How can a small protein cover a patch of greasy side chains while also satisfying the charges and hydrogen-bonding groups around it? That is the problem at this site on a bacterial toxin, where strands, a loop and a helix form one chemically mixed surface.

The target: MRVVKETFGFDWDEGNREKPRSHGLTPEETEEAFFDENKVAFADWKHSAKEQRITLLGKTKKGRLLNITYMIRAKKIRIITARPINRKEVALYEKAA

The starting minibinder, 63 residues long: SAYKSYREEAKDLYNFMKSKGIKLSKSLDKLYKSFMSDDGYMSDQPFMILFQILLKEYEKHLQ

Backbone model:
């Protein structure tokens, strides 16, 4: 919730619109994870030289856990990758939440 | 060091904490061991998350 309140929404274009679909996710499902009250975010300091990359673990409205890498660009959320969480990563979400 | 994956970062931090007598919760210790027993097909991104969970635990100990 907080990151959404501090941004002007989501930055979708031809360069990233299809990335969630390669994993069977719609852009709308991907956006839902940002509204999860129990979402957790981790800044990736090894890959943040120019633009800060952040990994989000969050649930869709239907309860599917997602692993999303994004950045903030021009005050918008820009999705870099999005995929369903794997089983071992569920414990990461539960421990961090 | 020159280049370290997040998997190696998590391993080094865990070992450092153990060397200092820092006790991890049972659940966190099990989580760490589960990730480190993987055969290596897991990408490095989940290990970045594990590393930051361990780092937060270490920072709590410093307080």
């Amino acid at each position: 919730m907080r990151v959404v309140k501090e941004t002007f929404g989501f930055d979708w274009d031809e360069g990233n619109r299809e990335k969630p679909r390669s994993h069977g996710l719609t852009p709308e499902e991907t956006e839902e994870a940002f509204f999860d009250e129990n979402k957790v975010a981790f800044a990736d300091w090894k890959h943040s030289a120019k633009e800060q990359r952040i990994t989000l673990l969050g649930k869709t409205k239907k309860g599917r856990l997602l692993n999303i890498t994004y950045m903030i660009r021009a005050k918008k959320i820009r999705i870099i990758t999005a995929r369903p969480i794997n089983r071992k990563e569920v414990a990461l979400y539960e421990k961090a939440a | 060091s020159a280049y370290k994956s997040y998997r190696e970062e998590a391993k080094d931090l865990y070992n450092f904490m153990k060397s200092k007598g820092i006790k991890l919760s049972k659940s966190l210790d099990k989580l760490y061991k589960s990730f480190m027993s993987d055969d290596g097909y897991m990408s490095d991104q989940p290990f970045m998350i594990l590393f930051q969970i361990l780092l937060k635990e270490y920072e709590k100990h410093l307080q």

Every structure and every effect on binding here is a computed estimate, presumably reasonable but never measured.

The binder's first helix meets the target loop around Lys46, its second follows the target helix from Lys88 to Lys95, and its third reaches the strands. All mutations are in the binder, and each candidate is made from the current lead, initially the starting design.

What happens to affinity with Glu9 to Lys, Phe35 to Leu and Leu50 to His?

Prediction: Affinity falls sharply. In the lead, Glu9 pairs with target Lys46, while Phe35 and Leu50 cover target Leu92. The candidate has no reliably modelled pose, so charge repulsion and poorer hydrophobic cover are only plausible explanations.

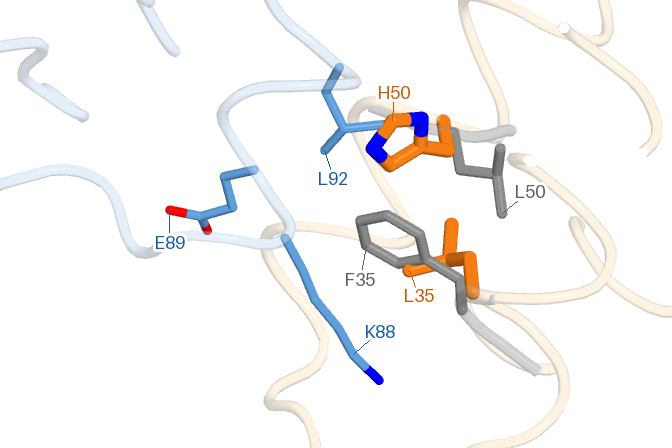
Phe35 to Leu and Leu50 to His, overlaid on the earlier pose, with old side chains gray, new ones orange, and target Lys88, Glu89 and Leu92 blue. Only one of the repeated predictions is pictured each time, with dashes for its possible hydrogen bonds; the text follows the consensus of the predictions, so the two can differ.

What consequence do Ser34 to Tyr, Pro46 to Met and Phe51 to Val have?

Prediction: Binding becomes much weaker. The original residues touch target Lys88, Glu89 and Trp45, respectively. Two side chains grow and one shrinks, but without a dependable structure we cannot say which matters.

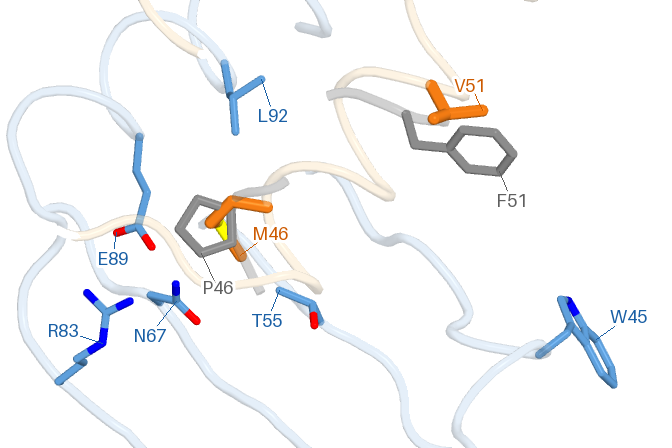
Pro46 to Met and Phe51 to Val, with target Trp45, Arg83 and Glu89.

In what direction, if any, do Tyr6 to Ile, Gln45 to Glu and Ile49 to Val move binding?

Prediction: Steeply downward. The lead's Gln45 hydrogen-bonds to target Thr55, Asn67, Thr69 and Arg83, and Tyr6 to target Asp44. Glutamate lacks the amide's donor and isoleucine has no hydroxyl, so both sites may suffer, though the new pose is uncertain.

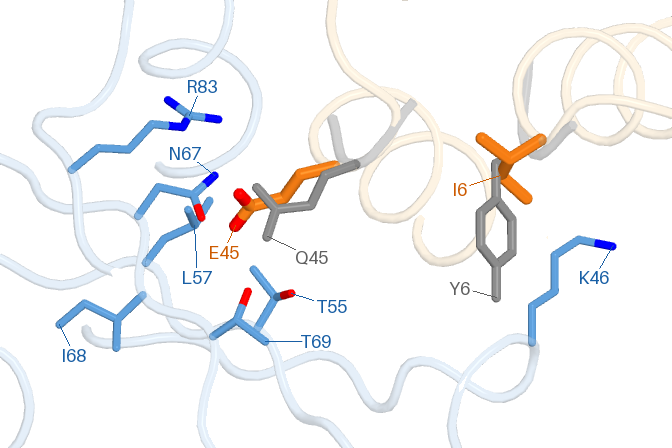
Tyr6 to Ile and Gln45 to Glu, overlaid on the earlier pose, with target Lys46, Thr55, Asn67 and Arg83.

Does the version with Ser25 to Asp, Leu31 to Ile and Ser34 to Asp improve on the current lead?

Prediction: Yes, binding improves. Asp25, in a loop, turns a hydrogen bond with target Lys95 into a salt bridge. On the second helix, Asp34 adds a bridge to target Arg87, while Ile31 keeps target Ala91 and Lys95 but leaves Leu92. Matching acids to this basic stretch probably helps, although no mutation is tested alone. All three carry forward.

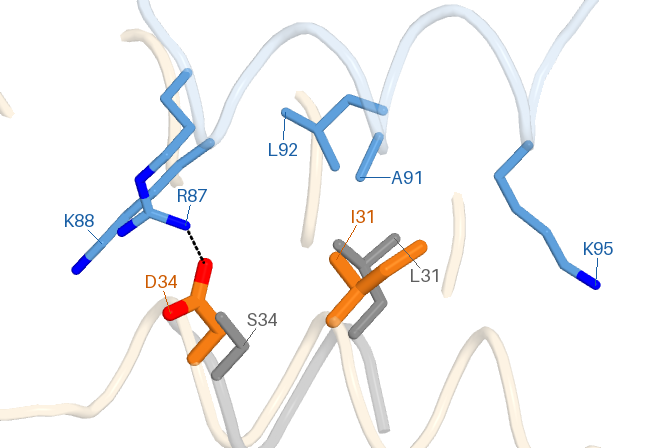
Leu31 to Ile and Ser34 to Asp, with target Arg87, Lys88, Ala91 and Lys95.

Do Leu50 to Tyr and Gln52 to Ile leave binding better or worse?

Prediction: Worse. Both third-helix positions keep their hydrophobic partners, target Leu92 and Phe42. Isoleucine, however, cannot make glutamine's hydrogen bond to the backbone of target Ala43. That may contribute, as may the loss of binder Glu9's salt bridge.

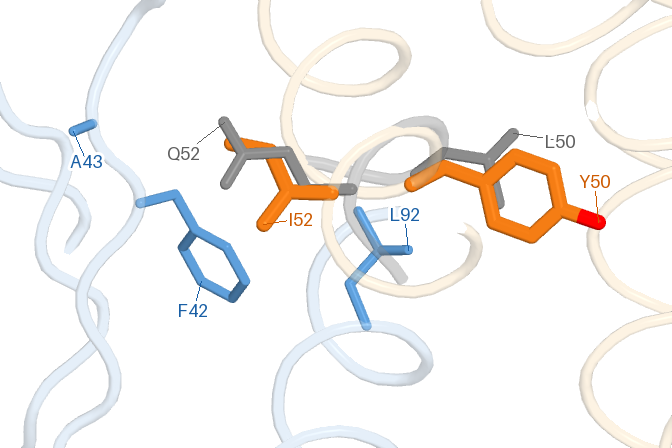
Gln52 to Ile and Leu50 to Tyr, with target Phe42, Ala43 and Leu92.

How would you rate Phe35 to Ile, Met42 to Leu, Ile49 to Pro and Ile53 to Leu?

Prediction: Very harmful, most likely. Ile49 sits within the third helix against target Phe42, Leu57 and Leu92. Proline, lacking a backbone NH, could distort that helix, but four mutations and no trustworthy pose leave the cause open.

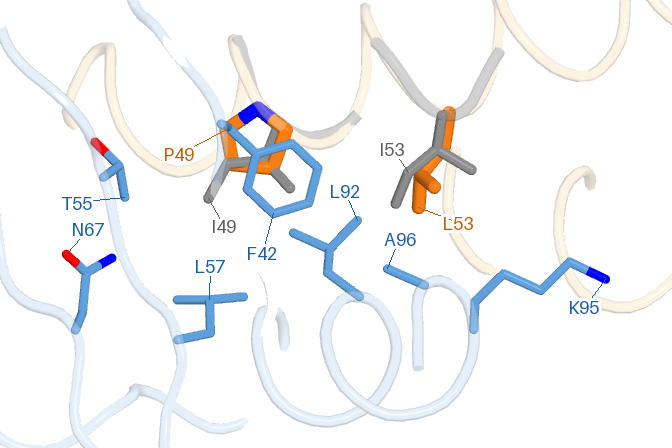
Ile53 to Leu and Ile49 to Pro, with target Phe42, Leu57, Leu92 and Ala96.

How does affinity respond to Ile31 to Leu, Asp44 to Glu, Pro46 to Ala and Ile53 to Ala?

Prediction: It drops a long way. The binder's Asp44 has no steady partner, whereas Ile53 rests against target Phe42, Leu92 and Ala96. Alanine may leave that patch uncovered, although the complex is too uncertain to show it.

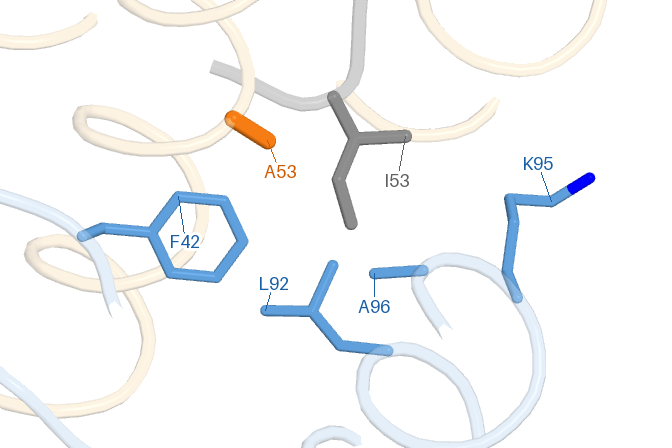
Ile53 to Ala, with target Phe42, Leu92, Lys95 and Ala96.

What follows from Tyr6 to Met, Leu28 to Ile, Gln45 to Asn and Leu50 to Met?

Prediction: Binding weakens greatly. Asn45, one carbon shorter than glutamine, still reaches target Thr55 and Asn67 but misses Thr69 and Arg83. Met6 lies against the target loop without tyrosine's hydrogen bonds, and Met50 only grazes target Leu92. These losses seem to outweigh Ile28's closer contact with target Lys95.

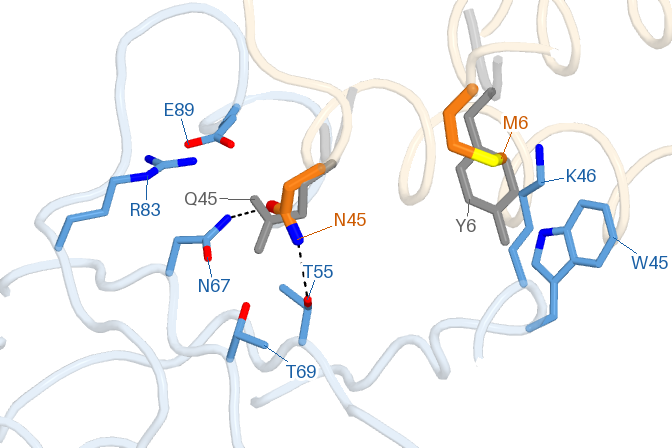
Gln45 to Asn and Tyr6 to Met, with target Trp45, Lys46, Thr55, Asn67, Thr69 and Arg83.

Which way, if either, does binding go with Tyr6 to Ile and Asp34 to Gln?

Prediction: Far downward. Tyr6 hydrogen-bonds to target Asp44 and the neighbouring backbone, while Ile6 finds no lasting contact. Neutral Gln34 gives up the bridge to target Arg87. Loosening two separate attachments probably explains the decline.

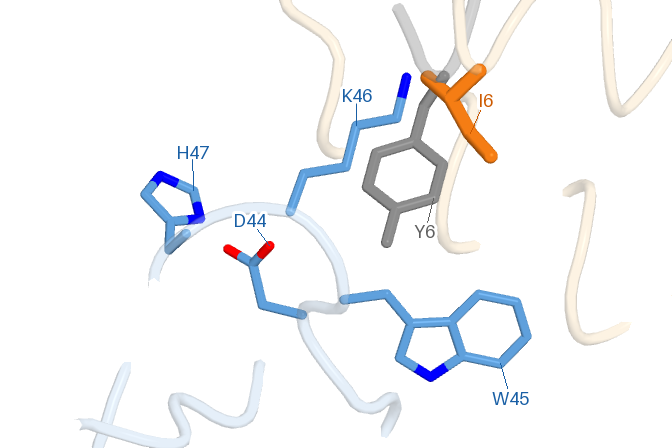
Tyr6 to Ile, with target Asp44, Trp45, Lys46 and His47.

Is binding improved by Gln45 to Asn with Met48 to Glu?

Prediction: No, it declines severely. Asn45 again falls short of target Thr69 and Arg83. Where Met48 lies against target Phe42 and Asp44, glutamate puts a negative charge beside that aspartate. Repulsion likely compounds the lost hydrogen bonds.

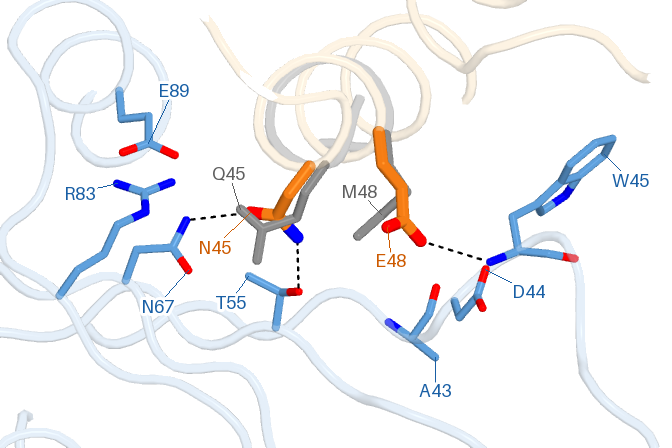
Gln45 to Asn and Met48 to Glu, with target Asp44, Thr55, Asn67 and Arg83.

Is binding better or worse after Glu9 to His and Gln52 to Tyr?

Prediction: Neither; it looks about equal. His9 trades the salt bridge with target Lys46 for contact with target Trp45. Tyr52 also reaches that tryptophan, while retaining target Phe42 and the hydrogen bond to Ala43. Gains and losses may cancel, and the current lead stays.

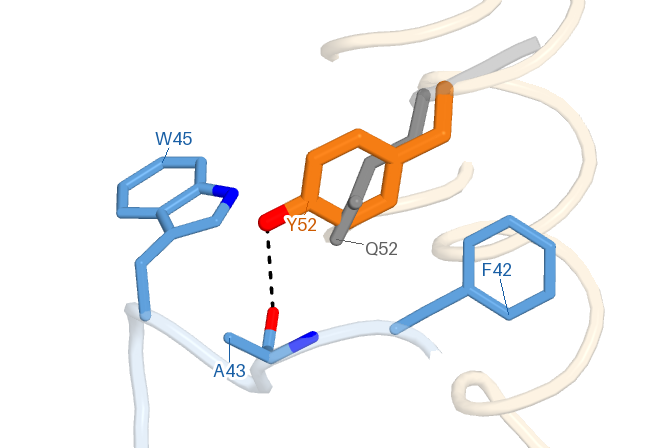
Gln52 to Tyr, with target Phe42, Ala43 and Trp45.

What is your verdict on Glu9 to Asp and Phe35 to Tyr?

Prediction: Harmful, most likely. Asp9 keeps its salt bridge and Tyr35 adds a hydrogen bond to the backbone of target Lys88, so local contacts do not explain it. Elsewhere, binder Asp34 loses target Arg87 and binder Gln45 loses target Arg83, suggesting a shifted fit.

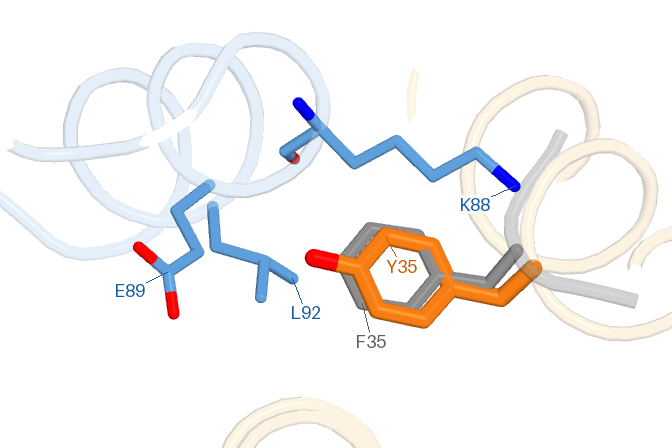
Phe35 to Tyr, with target Lys88, Glu89 and Leu92.

What becomes of affinity with Leu28 to Pro, Phe35 to Tyr and Gln52 to Leu?

Prediction: It falls steeply. No convincing pose emerges. Proline may disturb the second helix, and leucine cannot supply Gln52's side-chain hydrogen bond to target Ala43.

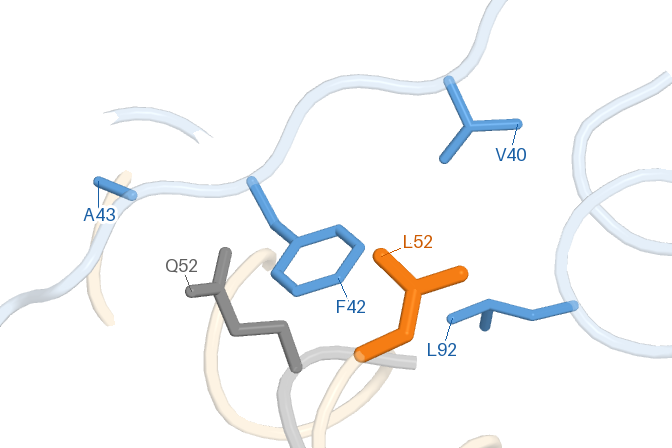
Gln52 to Leu, with target Val40, Phe42, Ala43 and Leu92.

What effect do Leu28 to Ile and Asp34 to Ser have?

Prediction: Binding becomes weaker. Ile28 sits closer against target Lys95, but Ser34 retains only the backbone hydrogen bond with target Lys88, losing the bridge to Arg87. The missing charge is a reasonable suspect, though binder Leu50 also slips off target Leu92.

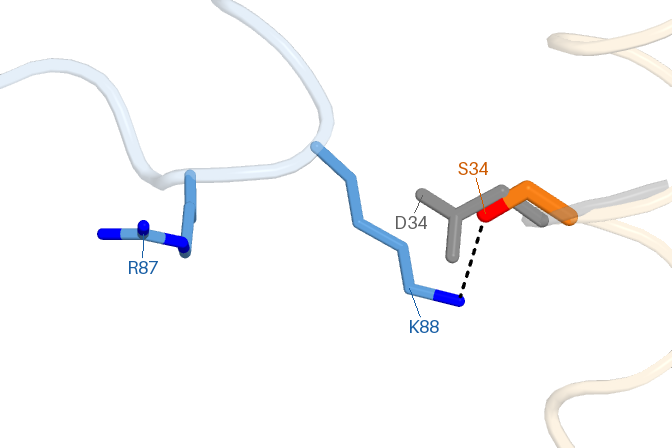
Asp34 to Ser, with target Arg87 and Lys88.

Where do Lys4 to Trp, Ser37 to Tyr, Met48 to Lys and Gln52 to Ile take binding?

Prediction: Sharply downward. In the lead, Ser37 hydrogen-bonds to target Lys88, and Met48 and Gln52 both touch target Phe42. A charge against that ring and a missing bond to target Ala43 could hurt, but the candidate cannot be placed reliably.

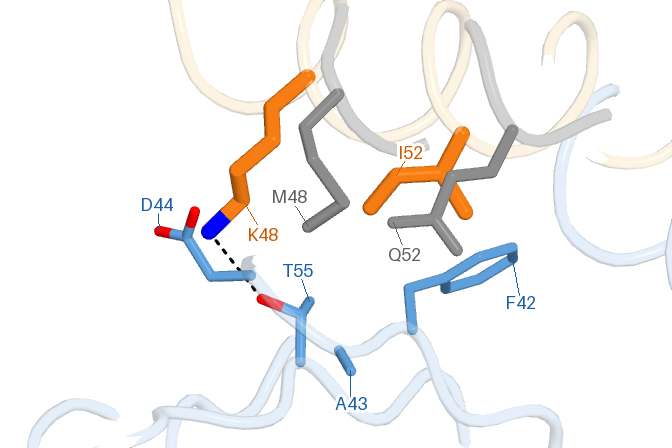
Met48 to Lys and Gln52 to Ile, with target Phe42, Ala43 and Asp44.

Do Leu28 to Phe, Phe35 to Met, Asp39 to Tyr and Met48 to Phe improve on the current lead?

Prediction: No, binding declines greatly. The acid that pairs binder position 39 with target Lys88 is gone, and the new rings may crowd the interface. With the pose unresolved, both explanations remain conjecture.

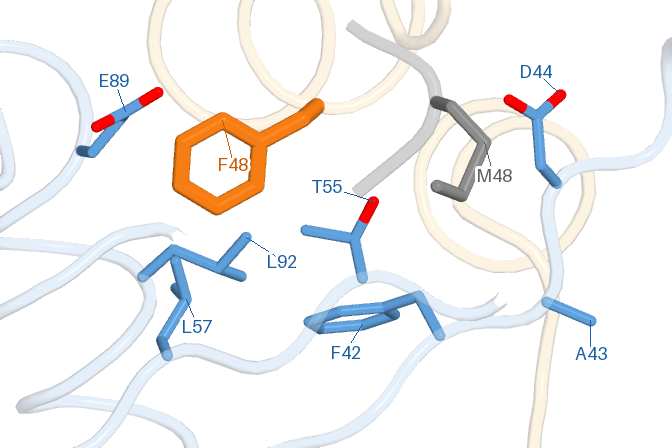
Met48 to Phe, with target Phe42, Asp44, Thr55 and Leu57.

Does the binder fare better or worse with Pro46 to Thr and Ile49 to Met?

Prediction: Better. Thr46 keeps proline's contact with target Glu89 and adds a hydrogen bond to it. The longer, flexible Met49 retains target Phe42, Leu57 and Leu92 and extends to Thr55 and Glu89. Together they appear to fit the third helix more fully between the target's strands and helix. Both carry forward.

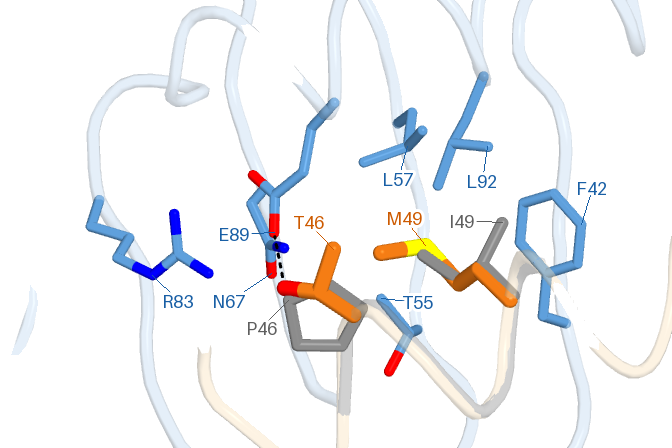
Ile49 to Met and Pro46 to Thr, with target Phe42, Thr55, Leu57, Glu89 and Leu92.

How would you judge Ala2 to Pro, Lys20 to Ser, Leu24 to Ile and Asp38 to Tyr?

Prediction: Beneficial, most likely. The first three positions have no steady target contact before or after. In the loop following the second helix, Tyr38 replaces a salt bridge to target Lys88 with packing, while binder Asp34 lets go of that lysine. A ring can suit lysine's hydrocarbon stem, but the contacts do not clearly explain the gain, and the other mutations may act through the binder's fold. All four are kept.

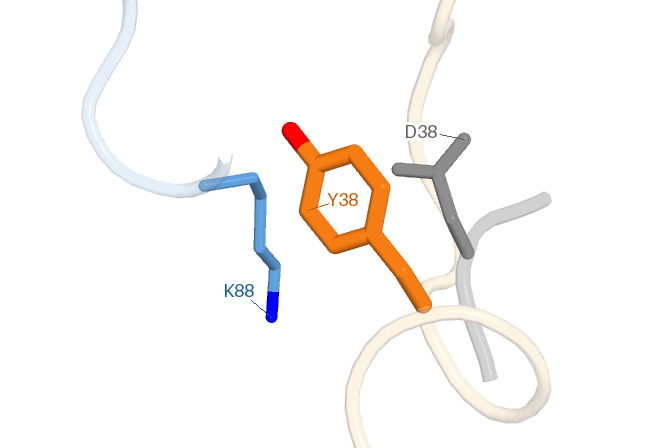
Asp38 to Tyr, with target Lys88.

This candidate is the best overall, with a confidently modelled interface and predicted binding far better than at the start.

Its sequence: SPYKSYREEAKDLYNFMKSSGIKIDKSLDKIYKDFMSYDGYMSDQTFMMLFQILLKEYEKHLQ

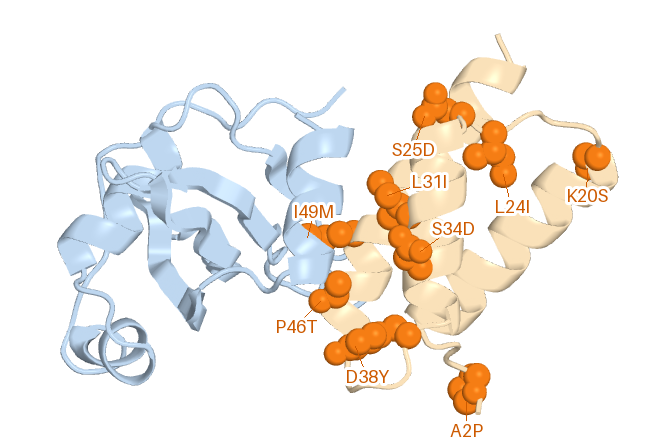
The whole final complex, with the target pale blue, the binder pale orange, and side chains that differ from the start as orange spheres.

So what does this target want? Remembering that the mutations always come in groups, we can say that the predictions favor a hydrophobic centre: binder Phe35, Met48, Met49, Leu50 and Ile53, together covering target Phe42, Leu57 and Leu92. Around it they favor hydrogen-bonding side chains with enough reach: Gln45 for target Thr55, Asn67, Thr69 and Arg83, Thr46 for target Glu89, and Tyr6 for target Asp44. Binder position 52 seems to need a donor for the backbone of target Ala43, either glutamine or perhaps tyrosine.

Along the target's basic stretch, the favored design places Asp25 by target Lys95 and Tyr38 against target Lys88. It also keeps Asp34, although the bridge to target Arg87 is not among the final design's main contacts.

The predictions argue against combinations that shorten Gln45, strip Tyr6 or Gln52 of hydrogen bonds, put a charge at binder position 48, shrink Ile53, or introduce proline at helical positions 28 or 49.